A phenylalanine sits on one of the helices of sporulation initiation phosphotransferase F from Planctomycetota, with an arginine as its next neighbor. The site addressed here takes in that pair and another helix, which mixes acidic side chains with small and medium-sized hydrophobic ones. The binder is a helical miniprotein of 64 residues.

Target sequence: MVLEYPCLLITDDDRDLRETLQEVFQPLGFRTILAANGAEAVEIVRREPVHLALLDLHMPKLSGLEAIRRVKELQSRLPCILMSAALDEDIKEEAKRAQVFSVHAKPISFRDITSVVNDAMWQTYQWS

Starting binder sequence: MFEEFLEEFIEEQRRRLPPELHEKLDEFERFQRRLHELLRRFGLDDEENMEFMEELFEAYMRRR

Here is the predicted structure of the unmutated complex.
């Protein structure tokens, strides 16, 4: 299958960060969808073909891990990248059980986010 | 300074690249000016921004 404009779901309650990530990835060939919380992210995955999800762990209403569990019930092979300001061994184990693609401590550089996204897209879809 | 680096980078690419790519190069310049403004709010220094810009260039010019 030829994937021309993969859909990247960006979920974070920080509007400036969501919008900045959109500005990074749209010119690189992604269609981007922004969500302010985990509940919005789940609804987006229910309605739209999403190819990769970036999620913050600590969000109002629904945590990033809970959102990932729910989106994987909808689309079990959706690669999800989790970011957390407070990353510990318990969170890492929960992420592993939820089959998160990778977990990263915040603050994370935009170079590193870009690299992780590209790795996930290559490994999942052979897209570059 | 990032602005001076970007200007020099774009002029070098304009001399190297065929004219049909010059409009896309101008688009990349505008993208970089906007992105630099946003990234400084997140604390990236000019050297990191310059390195990131160079990495993004090949991907940007490849895609449409």
């Amino acid at each position: 299958m030829v994937l021309e404009y993969p859909c990247l779901l960006i979920t974070d309650d920080d509007r400036d960060l969501r919008e900045t990530l959109q500005e990074v990835f749209q010119p690189l060939g992604f269609r981007t969808i922004l969500a302010a919380n985990g509940a919005e992210a789940v609804e987006i995955v229910r309605r739209e073909p999403v190819h990769l999800a970036l999620l913050d762990l600590h969000m109002p209403k629904l945590s990033g891990l809970e959102a990932i569990r729910r989106v994987k019930e909808l689309q079990s092979r959706l690669p999800c990248i989790l970011m957390s300001a407070a990353l510990d061994e318990d969170i890492k184990e929960e992420a592993k059980r939820a089959q998160v693609f990778s977990v990263h401590a915040k603050p994370i550089s935009f170079r590193d986010i870009t690299s992780v996204v590209n790795d996930a897209m290559w490994q999942t879809y052979q897209w570059s | 300074m990032f602005e001076e680096f970007l200007e020099e980078f774009i002029e070098e690419q304009r001399r190297r690249l065929p004219p049909e790519l010059h409009e896309k190069l101008d688009e990349f310049e505008r993208f970089q000016r906007r992105l630099h403004e946003l990234l400084r709010r997140f604390g990236l220094d000019d050297e990191e921004n310059m390195e990131f810009m160079e990495e993004l260039f090949e991907a940007y010019m490849r895609r449409r």

Every structure and every shift in binding described here comes from computer prediction, with no laboratory measurement behind it.

The binder meets the target mainly through its second and third helices. Binder residues Leu39, Phe42 and Phe52 gather around the target's phenylalanine, Phe110, while Glu51 and Glu55 of the binder pair with the adjacent Arg111. Each round alters the baseline, meaning the best design so far, and is judged against it. Changes are always made to the binder.

Round 1 tries Glu48Gln, and the result is a poorer predicted binder. Glu48, on the third helix, only grazes target Arg111, and the glutamine variant cannot be placed on the target with confidence. Glutamine keeps the size but drops the negative charge, so the loss may involve longer-range attraction, though so slight a contact explains little.

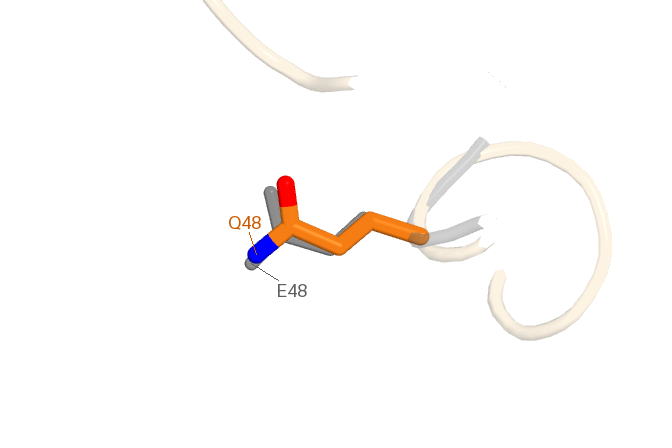
Glu48Gln, with the old side chain in gray and the new in orange; target residues, blue in close-ups, are too distant to be drawn here. Here and below, any dashes link polar atoms that lie close in one sampled model; only those that persist from model to model count as bonds in the text.

In round 2, Phe52Glu makes a far poorer predicted binder. From the third helix, the phenylalanine lies against target Phe110, Arg111 and Thr114; with glutamate, no reliable complex emerges. A carboxylate is costly to strip of water and is probably a bad substitute for a ring in this partly nonpolar spot.

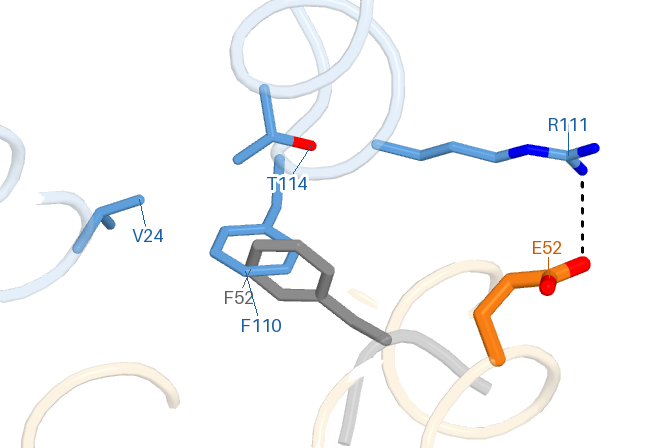
Phe52Glu beside target Val24, Phe110, Arg111 and Thr114.

Round 3, Phe31Ala, yields a poorer predicted binder. This second-helix ring rests on target Pro27, a common pairing of aromatic and proline rings. The alanine variant's position on the target is uncertain, but a lone methyl group presumably cannot cover the same surface.

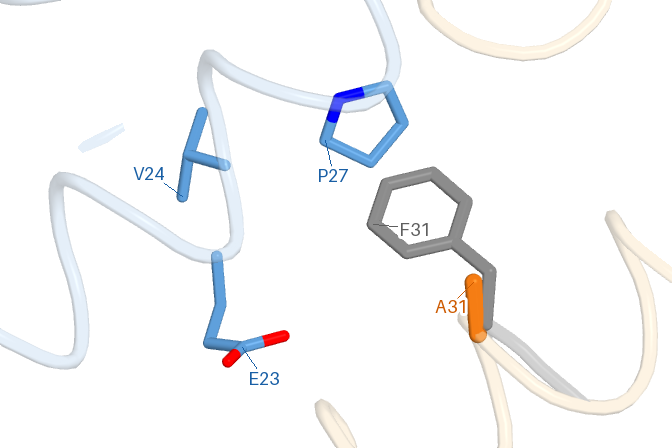
Phe31Ala, with the variant laid onto the earlier design's pose, near target Glu23, Val24 and Pro27.

Round 4 makes the change Glu48Asp, which gives a poorer predicted binder. The glutamate's marginal contact with target Arg111 gives way to a complex too uncertain to read. Aspartate keeps the charge, so charge alone cannot account for both results at this position. Glutamate may offer the best mix of charge, reach and helix preference, but the contacts do not settle it.

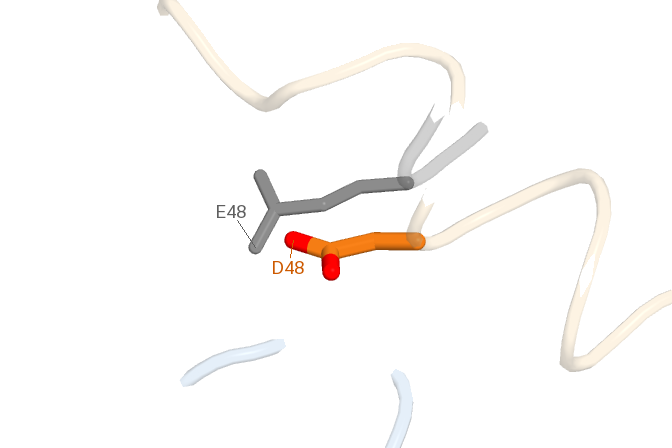
Glu48Asp, with no target residue near enough to be drawn.

With Ala59Ile, round 5 produces a far better predicted binder. Alanine on the third helix hardly reaches target Leu28, whereas isoleucine settles against it. Elsewhere, binder Phe52 gains contact with target Val24 and binder Tyr60 with Leu28, while binder Arg63 trades its packing against Leu28 for a hydrogen bond to target Asn118. The larger hydrophobic side chain seems to fill a gap and help seat the helix. Ile59 is carried into the new baseline.

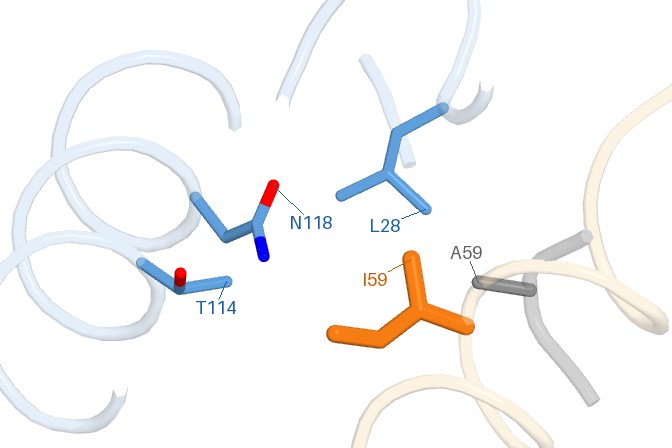
Ala59Ile with target Leu28, Thr114 and Asn118.

Round 6 tests Leu35Phe, and this variant is a much poorer predicted binder. The second-helix leucine touches target Glu23 and Val24. Phenylalanine keeps Val24 and reaches target Phe110 in place of Glu23, but binder Phe42, Phe52 and Tyr60 lose touch with target Asp16, Val24 and Leu28, respectively. The ring probably crowds its neighbors: extra hydrophobic bulk helps only where there is room.

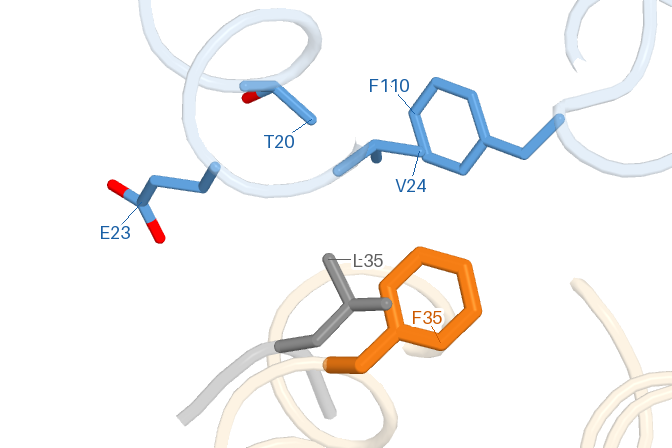
Leu35Phe among target Thr20, Glu23, Val24 and Phe110.

Ile59Gln, in round 7, leaves a poorer predicted binder. Glutamine still meets target Leu28 and adds a hydrogen bond to target Asn118. However, binder Arg63 loses its bonds to Asn118 and the Leu28 backbone, bonding instead to the backbone of target Ser128, and binder Tyr60 leaves Leu28. The new hydrogen bond appears to displace an existing one while putting a polar group beside a leucine.

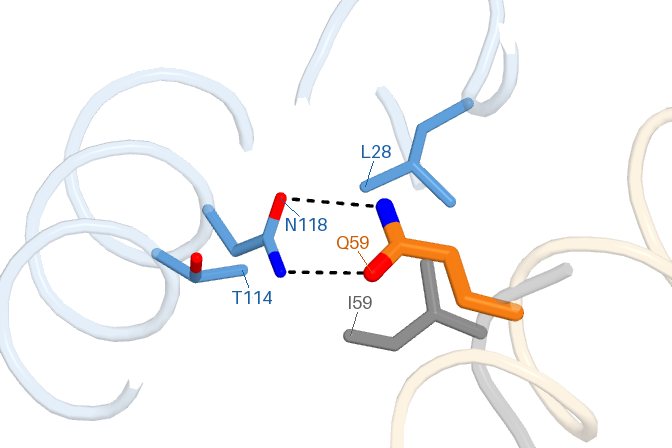
Ile59Gln next to target Leu28, Thr114 and Asn118.

Round 8 introduces Arg64Tyr, and the design is a poorer predicted binder. At the binder's C-terminus, arginine lies against target Tyr5, while the replacement finds no lasting partner. Arginine's length and flexibility may be what let it reach that ring.

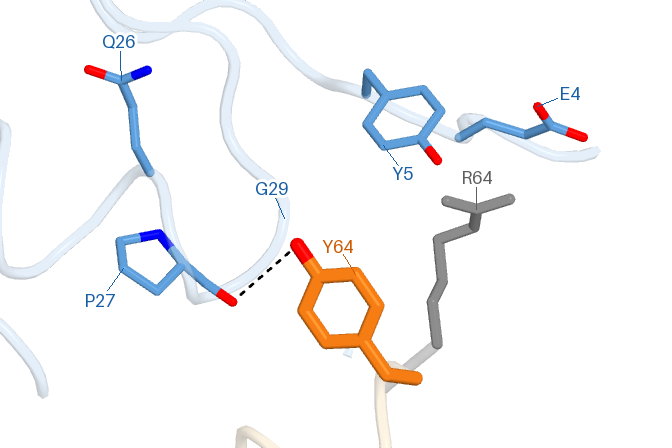
Arg64Tyr with target Glu4, Tyr5, Gln26, Pro27 and Gly29.

In round 9, the Phe52Leu variant is a poorer predicted binder. Leucine retains target Phe110 and Arg111 but falls short of target Val24, and added contact between binder Glu51 and Arg111 does not compensate. Hydrophobicity alone seems insufficient here, perhaps because it takes the ring to span the two target helices.

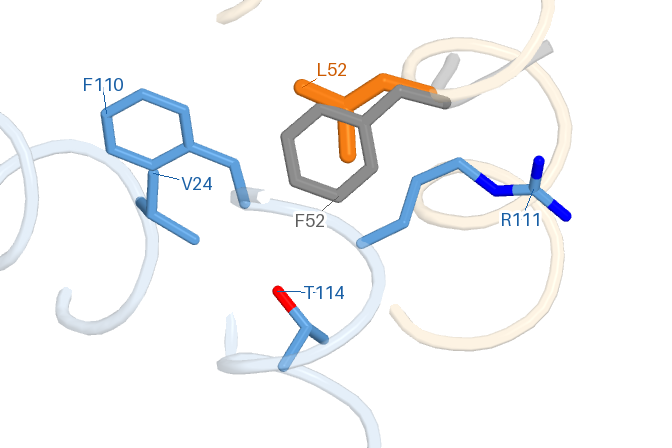
Phe52Leu facing target Val24, Phe110, Arg111 and Thr114.

Round 10 combines Leu38Glu and Ile59Lys, giving a far poorer predicted binder. Leu38, on the second helix, lies across target Thr20 and Glu23; glutamate stays against Thr20 and hydrogen bonds to it, but brings its negative charge close to that of Glu23. Lys59 keeps target Leu28 and also touches target Asn118, while binder Arg63 loses its bond to Asn118 and binder Tyr60 loses Leu28. Charge repulsion and a lysine on a hydrophobic patch are both plausible causes, and this round cannot separate them.

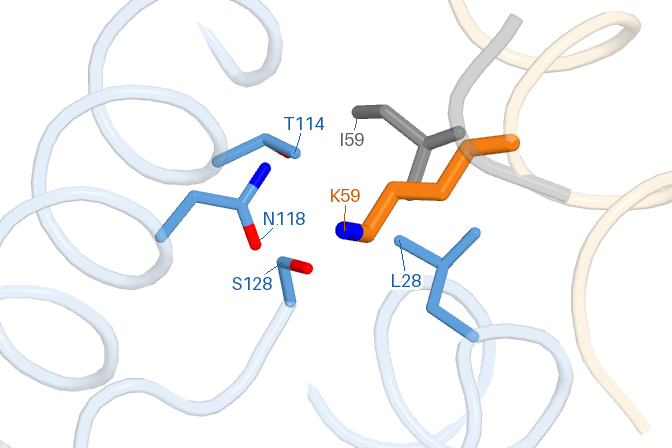
Ile59Lys near target Leu28, Thr114, Asn118 and Ser128.

Round 11, Phe42Met, gives a comparable predicted binder. At the end of the second helix, methionine touches the same target residues as phenylalanine: Asp16, Leu17, Thr20 and Phe110. A flexible nonpolar chain can apparently stand in for this ring. The baseline keeps Phe42.

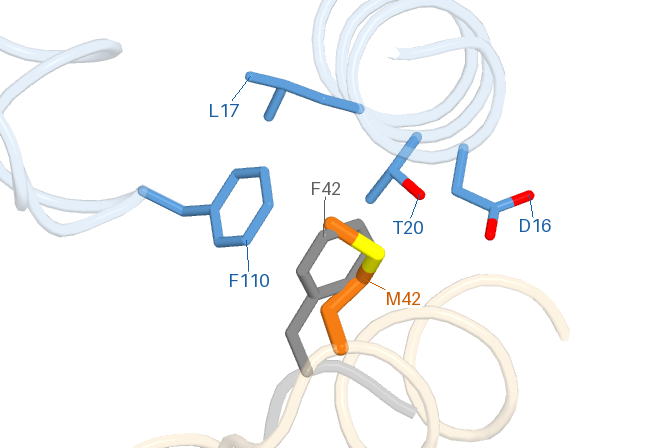
Phe42Met alongside target Asp16, Leu17, Thr20 and Phe110.

The change in round 12 is Arg63Gln, and it makes a much poorer predicted binder. From the binder's tail, arginine hydrogen bonds to target Asn118 and the backbone of target Leu28, and lies along target Trp127 and Ser128. Glutamine merely rests against Leu28. It likely lacks the reach and the multiple hydrogen bond donors needed to link these separate parts of the target.

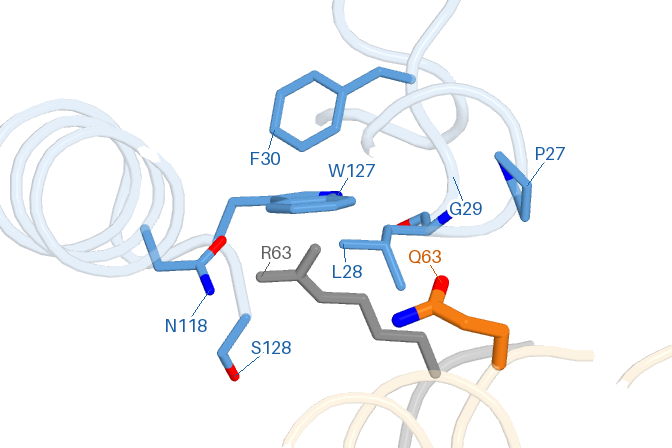
Arg63Gln with target residues including Leu28, Asn118, Trp127 and Ser128.

Round 13 tries Phe31Trp, and the result is a better predicted binder. Where phenylalanine touches only target Pro27, tryptophan spreads over target Glu23, Val24, Pro27 and Leu28 and hydrogen bonds to the Glu23 backbone. Binder Tyr60 loses its contact with Leu28, so that contact is evidently dispensable. Together with the alanine result, this suggests a position that rewards broad coverage, with the indole NH as a possible bonus. Trp31 joins Ile59 in the baseline.

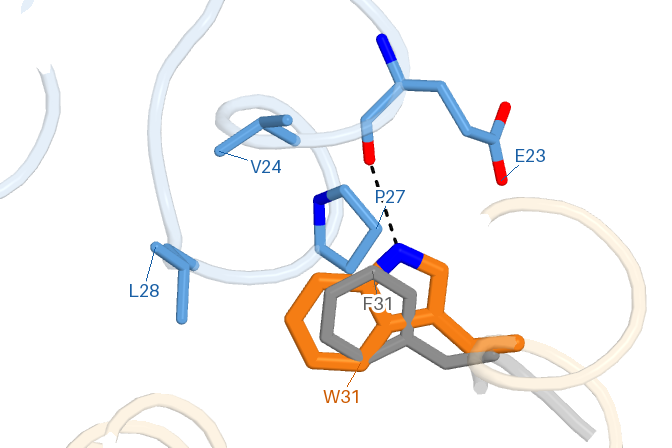
Phe31Trp beside target Glu23, Val24, Pro27 and Leu28.

Round 14 pairs Phe42Arg with Asp45Ser and yields a better predicted binder. Arginine keeps the ring's contacts with target Leu17 and Phe110, gives up target Asp16 and Thr20, and forms a salt bridge with target Asp14. Its nonpolar stem and charged tip match this mixed surface. Binder position 45, in the loop between the second and third helices, has no persistent target contact before or after. This round alone cannot assign the credit, and both changes enter the baseline.

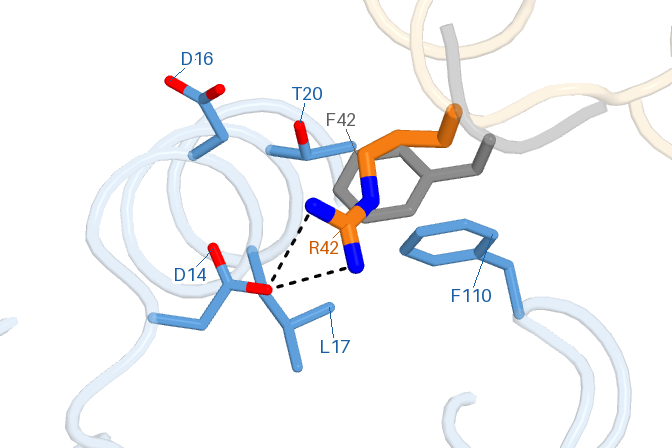
Phe42Arg with target Asp14, Asp16, Leu17, Thr20 and Phe110.

In round 15, Leu38Lys makes neither a better nor a poorer predicted binder. Lysine lies on target Thr20 and Glu23 as leucine does, presumably through its methylene groups, and binder Arg42 gains a salt bridge to target Asp16. A positive charge seems acceptable beside this acidic stretch, but the baseline retains Leu38.

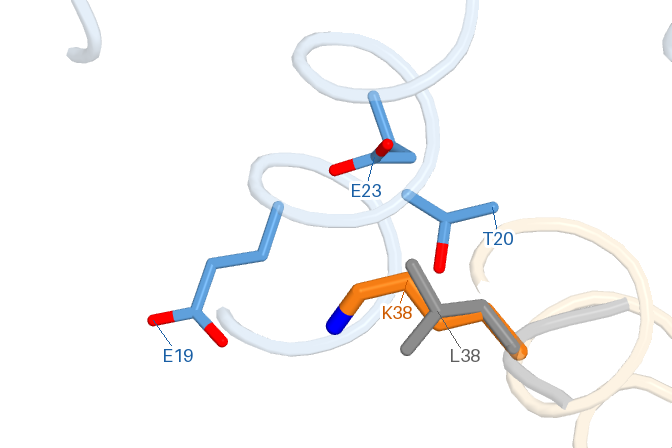
Leu38Lys next to target Glu19, Thr20 and Glu23.

Glu55Asp, in round 16, gives about as good a predicted binder as the baseline. On the third helix, either acid touches target Arg111 and forms a salt bridge with it, and binder Arg42 again picks up target Asp16. The flexible target arginine can probably adjust to a shorter partner. Glu55 stays.

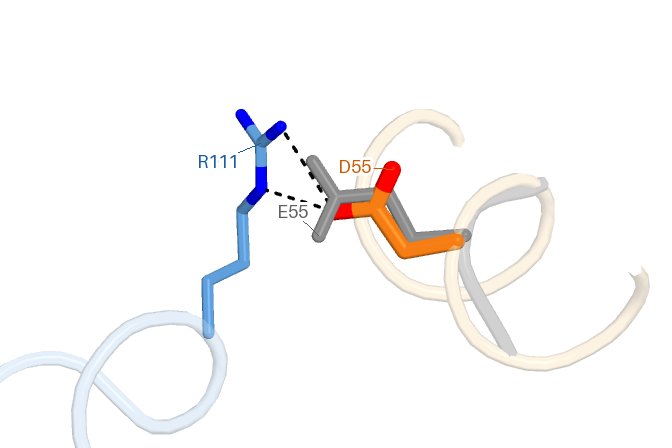
Glu55Asp and target Arg111.

Round 17 tests Phe52Tyr, which proves a far poorer predicted binder. Tyrosine keeps target Phe110 and Arg111 and hydrogen bonds to target Thr114, but loses target Val24. Binder Trp31, Arg34 and Leu35 all stop packing against target Glu23, while binder Leu35 and Leu56 gain contact with Phe110. Making room for one hydroxyl appears to shift the binder, at a cost the new hydrogen bond does not repay.

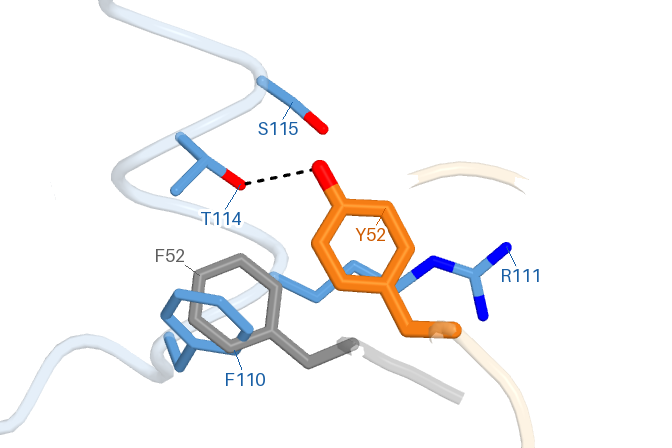
Phe52Tyr, with the old binder laid onto the new pose, near target Phe110, Arg111, Thr114 and Ser115.

With Arg42Phe, round 18 produces a roughly equivalent predicted binder. The salt bridge to target Asp14 goes, contacts with target Asp16 and Thr20 return, and those with target Leu17 and Phe110 persist. This variant keeps Ser45 without Arg42, so it points to Asp45Ser as the likelier source of the gain in round 14. Contacts do not explain that gain; serine may suit the loop, or remove an unhelpful charge from an acidic binder. Arg42 remains in the baseline.

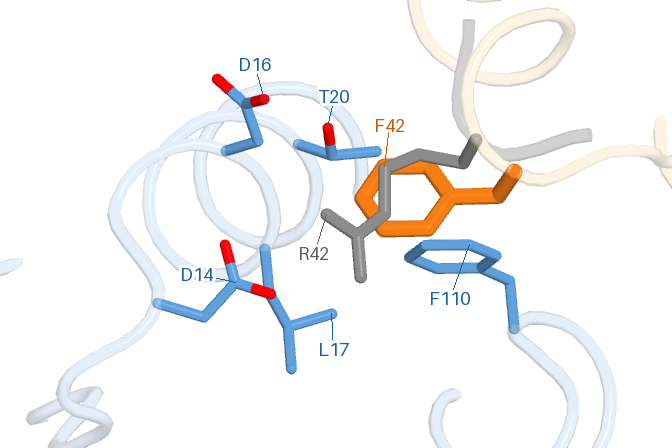
Arg42Phe among target Asp14, Asp16, Leu17, Thr20 and Phe110.

Round 19 makes the change Arg42Met, and the variant is a similar predicted binder. Methionine gives up the pairing with target Asp14 and touches target Asp16 and Thr20 as well as Leu17 and Phe110. The latter two are common to all three side chains tried here and may be what matters. The baseline is unchanged.

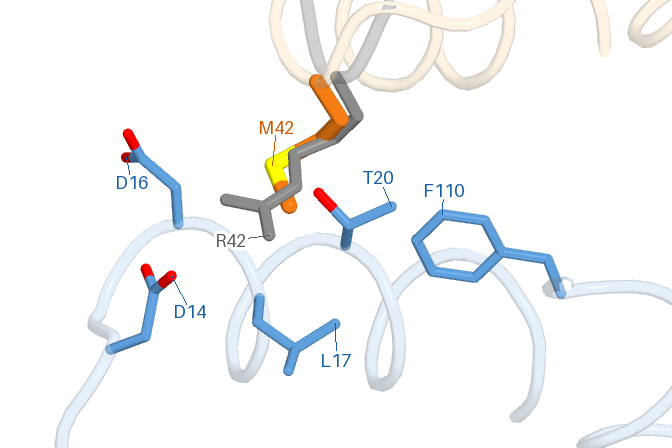
Arg42Met facing target Asp14, Asp16, Leu17, Thr20 and Phe110.

The best design overall is the one from round 14, carrying Phe31Trp, Phe42Arg, Asp45Ser and Ala59Ile. It is a far better predicted binder than the start, and its interface is modelled with confidence.

Final binder sequence: MFEEFLEEFIEEQRRRLPPELHEKLDEFERWQRRLHELLRRRGLSDEENMEFMEELFEIYMRRR

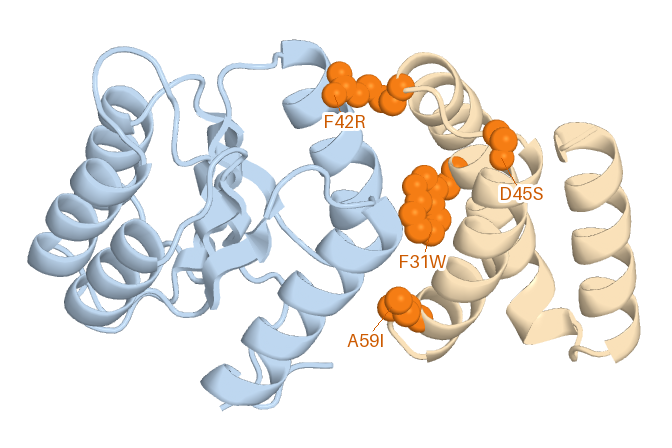
The whole final complex, with the target in pale blue, the binder in pale orange and the side chains that differ from the start as orange spheres.

The predictions favor a binder that covers the target's Val24, Pro27, Leu28 and Phe110 with closely fitted hydrophobic side chains. On the binder, that means tryptophan at 31, leucine at 35, phenylalanine at 52 and isoleucine at 59. Position 52 is especially exacting, since leucine, tyrosine and glutamate all fall short. Among polar binder residues, the predictions strongly favor Arg63, which reaches target Asn118 and the Leu28 backbone. They also prefer Arg64, Glu48 and probably Ser45, the last two for reasons the contacts leave open.

Other binder positions allow more choice: arginine, phenylalanine or methionine at 42, leucine or lysine at 38, and either acid at 55 opposite target Arg111. What the predictions disfavor is shrinking the side chain at 31 or 52, putting a ring at 35, and placing polar or charged groups at 52 or 59, even when they bring a new hydrogen bond.